Client: The target is a recombinase from the FCB group, possibly just one domain of it: MNDKEYELWKKTVEKIVSENKTILEEFEFWLQTKKLSIKTINNHIFNIDFFINDYLVRYEPIKAKDGAYEIGSFLGDFYIRKAMWASKSSLMENIVSFKKFYTFMVEANKTNIADFHEMKEIIKNEREEWFNSLEQFDSLAFDYEIDKFNKL

The starting minibinder is: DERLRLIQRLFEMREKIAELARKKDDDDGDDDSDDLEDEIKAMRDRFMAIWKETGGDIFDILD

Modelled complex:
């Protein structure tokens, strides 16, 4: 990537991240209307913030409104490998966060309902595979921790 | 090198977080469960500080 291509990419990412800040503020307000604890709200915001700002713009920049189809590559691969806090319970929480976020996005006319329905089909068909992949990855992390010969 | 040591430390954090998450689930929402959740969040915040500082590049070896 040459300097001009990098600067264009950087400007695109900066614009999307700026838009995402506004979207996250609106989503937080929407969550506050749902009788959720502040702790639960903050967890949903964190989960969506990581997805839209640290995943969707990392390579080819993708806007939050277009991100519903990316749930499988995110929760089934990127999240498991890159989020060192990833666990069975946090993966479940992410699924809830995605459903709430894209419900909000449809209600706000930012994402079409067909994409939301497709995301729900992806979750239904793939979530068991995501949990299996998490378990497999954690087995590798455990083996790495036990491999004391390579540390000597 | 320093990069390899940091990666080793991050996997140790991952295993610790997994242990804490299992303890939280076993405790079924008592007061100790809230303390465990707070500890998990603190470790998550440390990870995110590293992630933001490095742009996530240190984790590209996991690709």
């Amino acid at each position: 990537m040459n300097d001009k291509e990098y600067e264009l990419w950087k400007k695109t990412v900066e614009k999307i991240v700026s838009e995402n800040k506004t979207i996250l503020e609106e989503f937080e307000f929407w969550l506050q209307t749902k009788k959720l604890s502040i702790k639960t709200i903050n967890n949903h915001i964190f989960n969506i913030d990581f997805f839209i700002n640290d995943y969707l713009v990392r390579y080819e920049p993708i806007k939050a409104k277009d991100g519903a189809y990316e749930i499988g590559s995110f929760l089934g691969d990127f999240y498991i490998r890159k989020a060192m806090w990833a666990s069975k319970s946090s993966l479940m929480e992410n699924i809830v966060s995605f459903k709430k976020f894209y419900t909000f996005m449809v209600e706000a006319n930012k994402t079409n309902i067909a994409d939301f329905h497709e995301m729900k089909e992806i979750i239904k068909n793939e979530r068991e595979e995501w949990f299996n992949s998490l378990e497999q990855f954690d087995s590798l992390a455990f083996d790495y921790e036990i491999d004391k010969f390579n540390k000597l | 090198d320093e990069r390899l040591r940091l990666i080793q430390r991050l996997f140790e954090m991952r295993e610790k977080i997994a242990e804490l998450a299992r303890k939280k689930d076993d405790d079924d929402g008592d007061d100790d469960s809230d303390d465990l959740e707070d500890e998990i969040k603190a470790m998550r915040d440390r990870f995110m500080a590293i992630w933001k500082e490095t742009g996530g590049d240190i984790f590209d070896i996991l690709d």

Consultant: All structures and binding effects discussed here are computed predictions, not measurements.

Client: What does M48->A in the binder's second helix do?

Consultant: The mutant ranks far worse. M48 lies against the target's F46, F50 and W85, and with alanine there is no reliable pose. A methyl group probably cannot fill the space that a long, flexible methionine occupies among those rings.

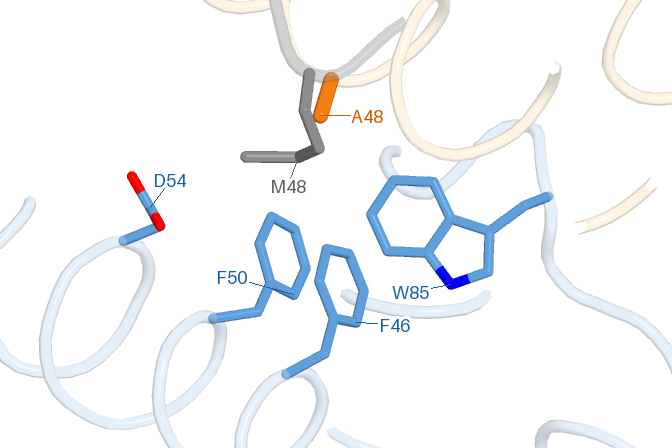
M48->A, overlaid on the reference pose near target F46, F50 and W85, with the old side chain gray, the new one orange and target residues blue. Here and below, any dashes link polar atoms that lie close in one sampled model; the text counts only contacts that most of the models share.

Client: How about G55->Y, in the loop after that helix?

Consultant: Predicted binding is greatly reduced. The backbone of G55 hydrogen-bonds to the target's R58, whereas the tyrosine mutant finds no convincing placement. The loop may need glycine's backbone freedom, or it may lack room for a ring.

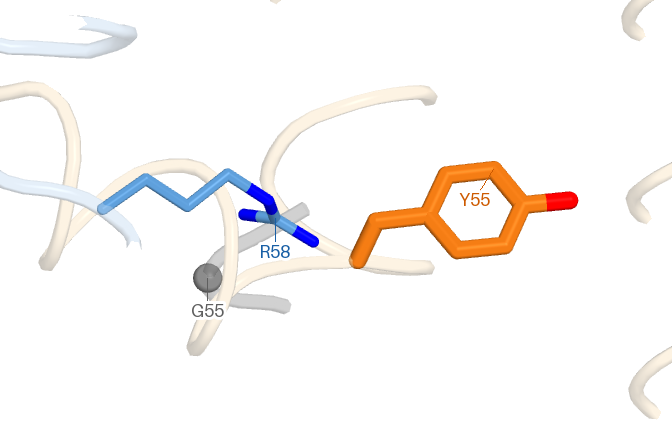
G55->Y, overlaid on the reference pose beside target R58.

Client: And K52->G, back in the second helix?

Consultant: It ranks far below the reference. K52 forms a salt bridge with the target's D54, and the mutant's pose is uncertain. Glycine removes the charge and also tends to destabilize helices, so this mutant alone cannot separate the two effects.

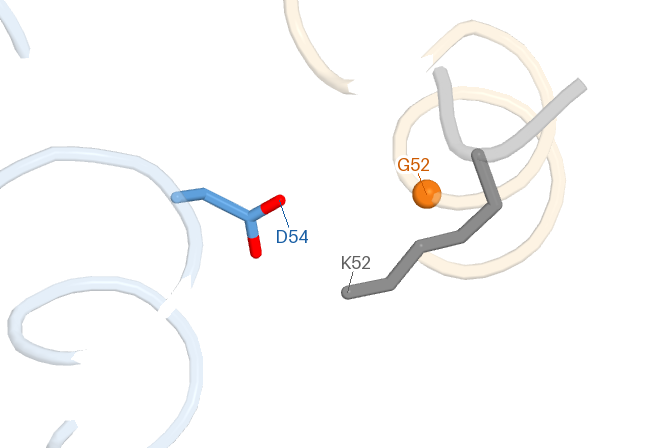
K52->G beside target D54.

Client: What happens with R14->Y in the first helix?

Consultant: Predicted binding drops sharply. R14 hydrogen-bonds to the target backbone at I80 and A83, rests against M84 and F137, and pairs with D138. With tyrosine, no dependable complex emerges, plausibly because its ring cannot supply arginine's charge and several hydrogen-bond donors.

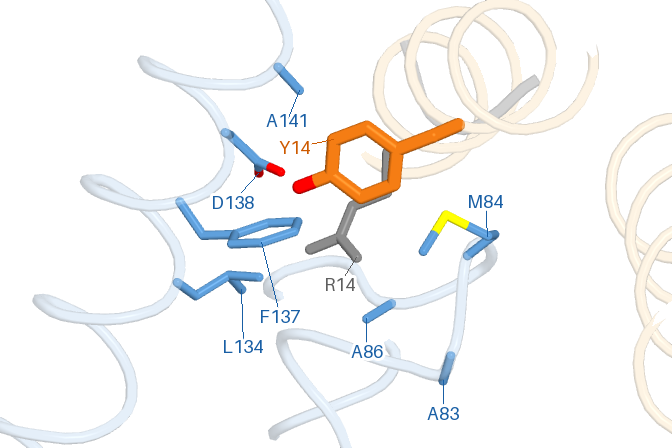
R14->Y, overlaid on the reference pose near target A83, M84, F137 and D138.

Client: What about I17->V, a turn further along?

Consultant: The ranking is essentially unchanged. Valine touches the target's W85 as isoleucine does, although binder L10 loses contact with target M84. A slightly smaller branched side chain seems sufficient here, and I17 stays.

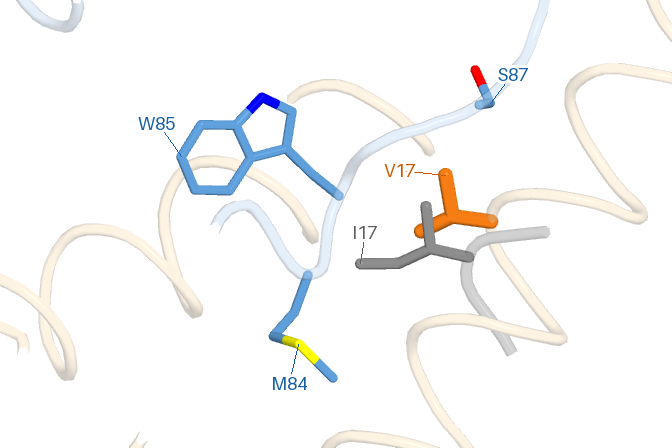
I17->V near target M84, W85 and S87.

Client: How does R44->T in the second helix fare?

Consultant: Far worse than the reference. R44 lies along the target's F46 and W85, and threonine leaves the binder without a trustworthy pose. Arginine's long chain and flat, charged tip suit aromatic faces, which threonine is probably too short to reach.

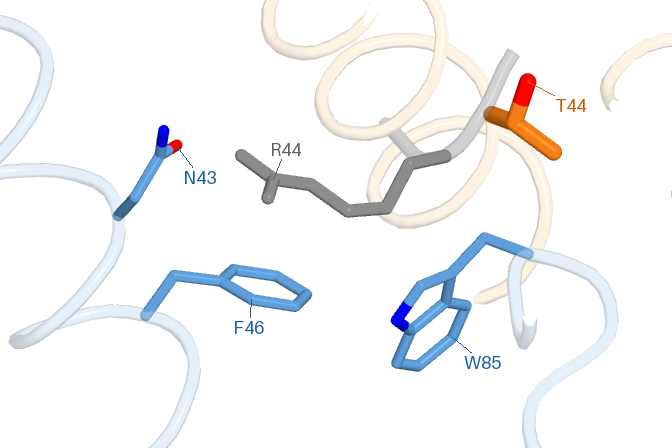
R44->T, overlaid on the reference pose near target N43, F46 and W85.

Client: And R44->W at the same position?

Consultant: This also ranks far worse. No well-defined complex replaces the one in which arginine meets target F46 and W85. Since both a small and a large replacement lose, I infer that arginine's flexible reach or its charge matters more than bulk.

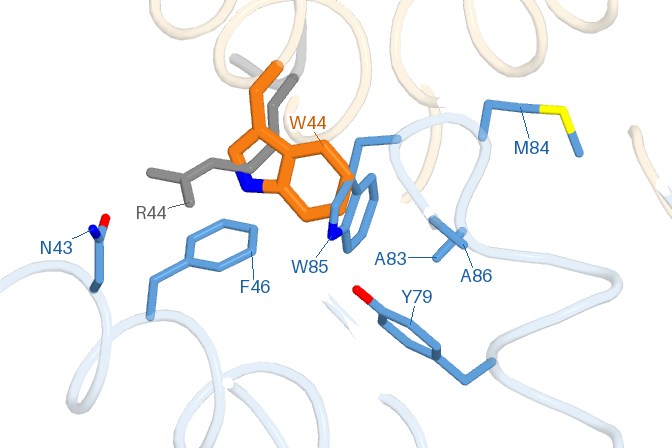
R44->W, overlaid on the reference pose near target N43, F46, M84 and W85.

Client: What does F59->H do in the third helix?

Consultant: It greatly reduces predicted binding. F59 nestles against the target's K82 and M84, and its backbone hydrogen-bonds to K82. The histidine mutant cannot be placed with confidence, suggesting that a smaller, more polar ring suits this greasy contact poorly.

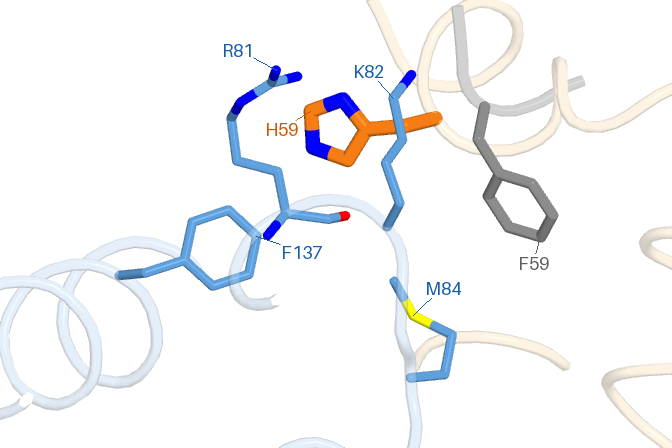
F59->H near target R81, K82, M84 and F137.

Client: And its neighbor, D60->Q?

Consultant: Predicted binding stays about level. D60 makes salt bridges with the target's R58 and K82, which glutamine only grazes, and binder L10 slips off target M84. Those charge pairs appear dispensable, but nothing is gained, so the reference keeps D60.

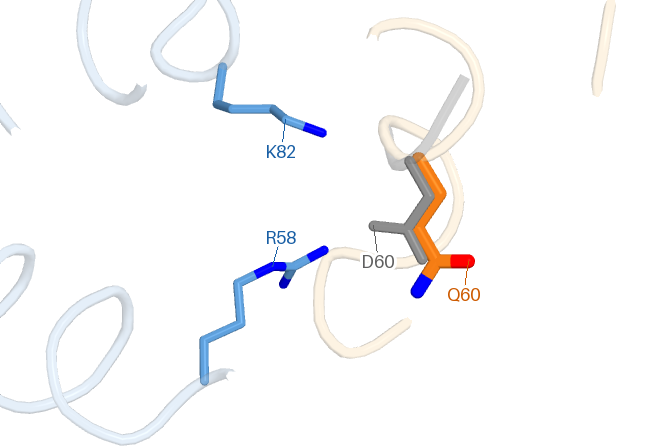
D60->Q beside target R58 and K82.

Client: What about D63->W at the binder's C-terminus?

Consultant: That mutant ranks worse. It trades a salt bridge with the target's R81 for packing against R81, K82 and F137, while binder L10 loses target M84. The ring may fit awkwardly, though the contacts do not settle the cause.

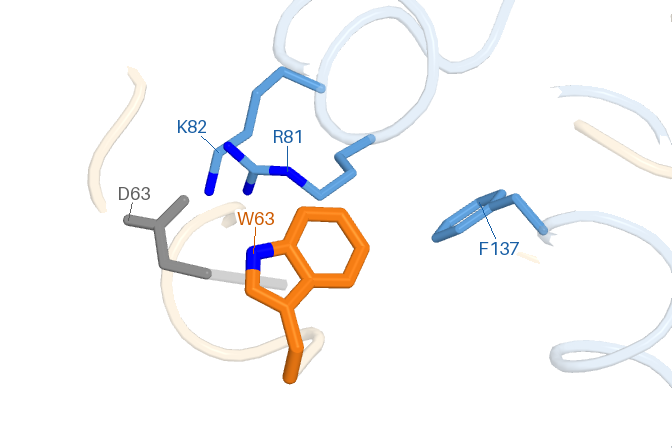
D63->W near target R81, K82 and F137, with the old binder overlaid on the new pose.

Client: How does F47->R in the second helix turn out?

Consultant: Predicted binding is much reduced. F47 covers the target's A83, M84 and W85, and arginine gives no credible pose. Burying a charge against this largely nonpolar loop is probably costly.

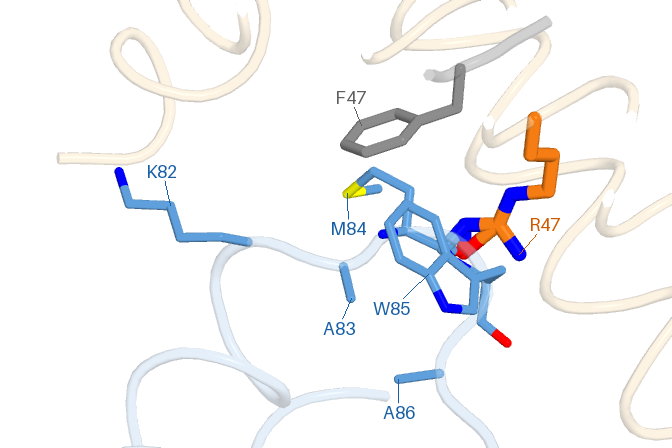
F47->R near target A83, M84 and W85.

Client: What comes of D63->N?

Consultant: It ranks about the same as the reference. The salt bridge to target R81 disappears, and asparagine just brushes K82 and E145. Elsewhere, binder F11 reaches target I146 and binder I61 reaches target L152. The terminal side chain's charge looks unnecessary, but the change is not kept.

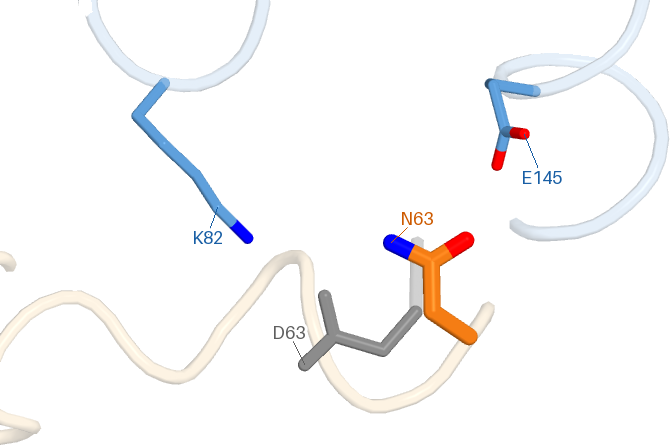
D63->N near target K82 and E145, with the old binder overlaid on the new pose.

Client: And K52->A?

Consultant: The ranking falls a long way. Alanine cannot make lysine's salt bridge with target D54, and the binder's placement becomes unreliable. Because alanine favors helices yet loses as glycine does, the missing lysine side chain is the likelier explanation for both.

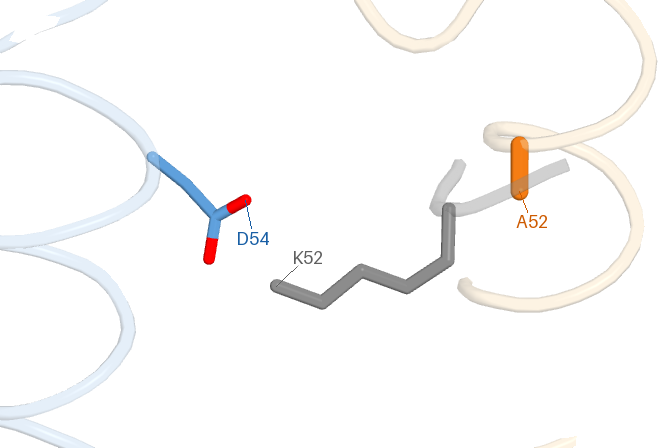
K52->A, overlaid on the reference pose beside target D54.

Client: What does L62->F do in the third helix?

Consultant: It leaves predicted binding about unchanged. Leucine touches the target's K82, while phenylalanine meets M84 and F137 instead. Binder L10 loses target M84, and binder E37 comes near the like-charged target E93. Gains and losses may cancel, and L62 remains.

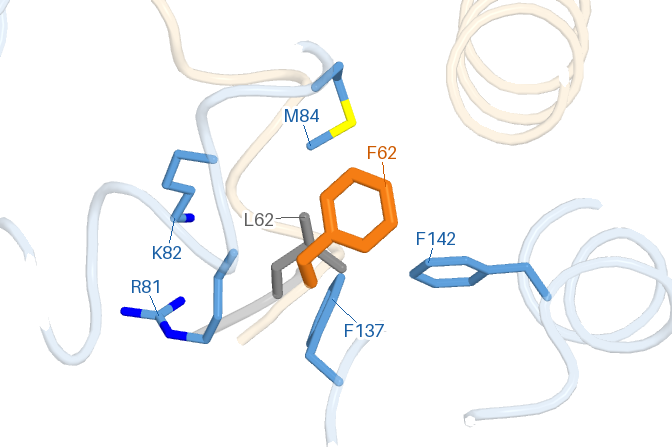
L62->F near target K82, M84 and F137.

Client: What about D63->Q?

Consultant: Predicted binding is improved, and this mutant becomes the reference. In place of the salt bridge, Q63 makes a backbone hydrogen bond with target R81 and rests against K148. Binder K41 also gains contact with target N43. Since asparagine gives no benefit and tryptophan loses ground, glutamine's longer, slim, polar side chain may matter more than removing the charge.

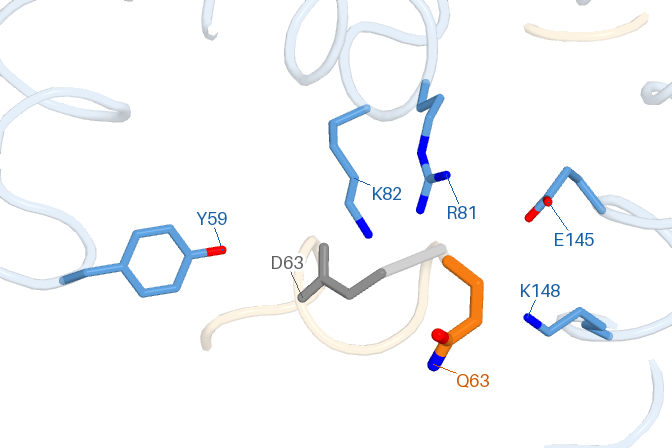
D63->Q near target R81, K82, E145 and K148.

Client: With Q63 in place, what does F47->L do?

Consultant: It ranks better and is carried forward as the new reference. In the Q63 design, F47 touches only target M84, whereas leucine meets both M84 and W85 as the pose shifts. Binder F11, R14 and I17 gain contacts with target A141, M84 and W85, respectively. Meanwhile, binder I7 leaves target M84, and R14 loses its packing and backbone hydrogen bond at target A86. Unlike arginine, leucine keeps the position nonpolar, and its smaller size may let the helices settle more snugly.

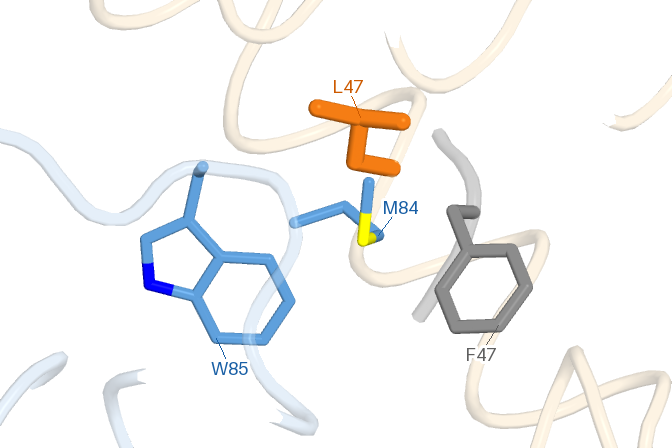
F47->L beside target M84 and W85.

Client: How about Q8->V in the first helix?

Consultant: The ranking hardly moves. Both side chains lie against the target's F142, so a more hydrophobic residue brings no evident advantage. Q8 is retained.

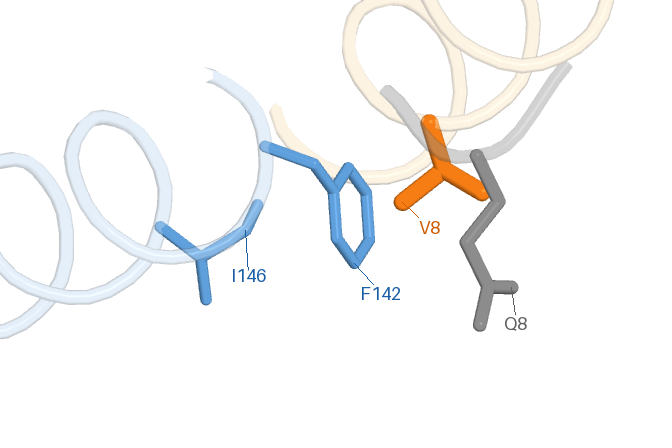
Q8->V near target F142 and I146.

Client: And K24->R, further along that helix?

Consultant: There is no real change in predicted binding. Lysine has no consistent partner on the target, while arginine hydrogen-bonds to S89, and binder R14 regains contact with target A86. A hydrogen bond at the rim may add little when water competes for it, and K24 stays.

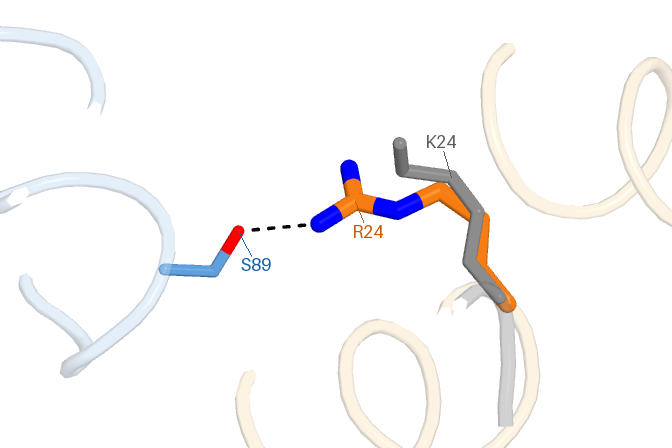
K24->R beside target S89.

Client: What happens with W51->E in the second helix?

Consultant: The mutant ranks far worse. W51 sits among the target's F50, D54, F78 and K82 and hydrogen-bonds to D54. With glutamate, no reliable pose is found. The change likely empties an aromatic pocket while putting a negative charge beside D54.

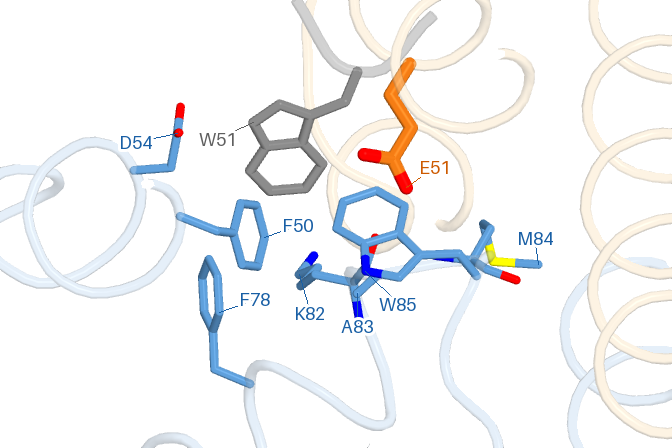
W51->E, overlaid on the reference pose near target F50, D54, F78 and K82.

Client: Which design is best overall?

Consultant: The one carrying D63->Q and F47->L. It ranks far better than the start and has a confidently predicted interface, although Q63's own contacts do not persist in it. Its sequence is: DERLRLIQRLFEMREKIAELARKKDDDDGDDDSDDLEDEIKAMRDRLMAIWKETGGDIFDILQ

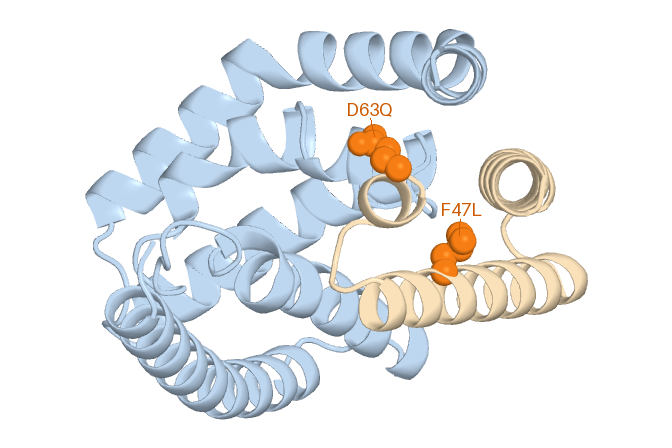
The whole final complex, with the target pale blue, the binder pale orange and the changed side chains as orange spheres.

Client: So what does this target want from a binder?

Consultant: The predictions favor nonpolar coverage of the target's F46, F50, M84 and W85. On the binder, that means a long hydrophobic side chain at 48, tryptophan at 51, phenylalanine at 59, and leucine in preference to phenylalanine at 47. They also favor three positive residues: R14 for the target's D138 and nearby backbone, R44 along its F46 and W85, and K52 opposite its D54. Glycine suits loop position 55, and glutamine does best among the residues tried at 63.

Binder positions 8, 17, 24, 60 and 62 each tolerate the one change tried, so an extra contact or salt bridge need not improve predicted binding. The predictions argue against shrinking M48, replacing those three positive residues, putting arginine at 47, histidine at 59 or glutamate at 51, and adding bulky rings at 55 or 63.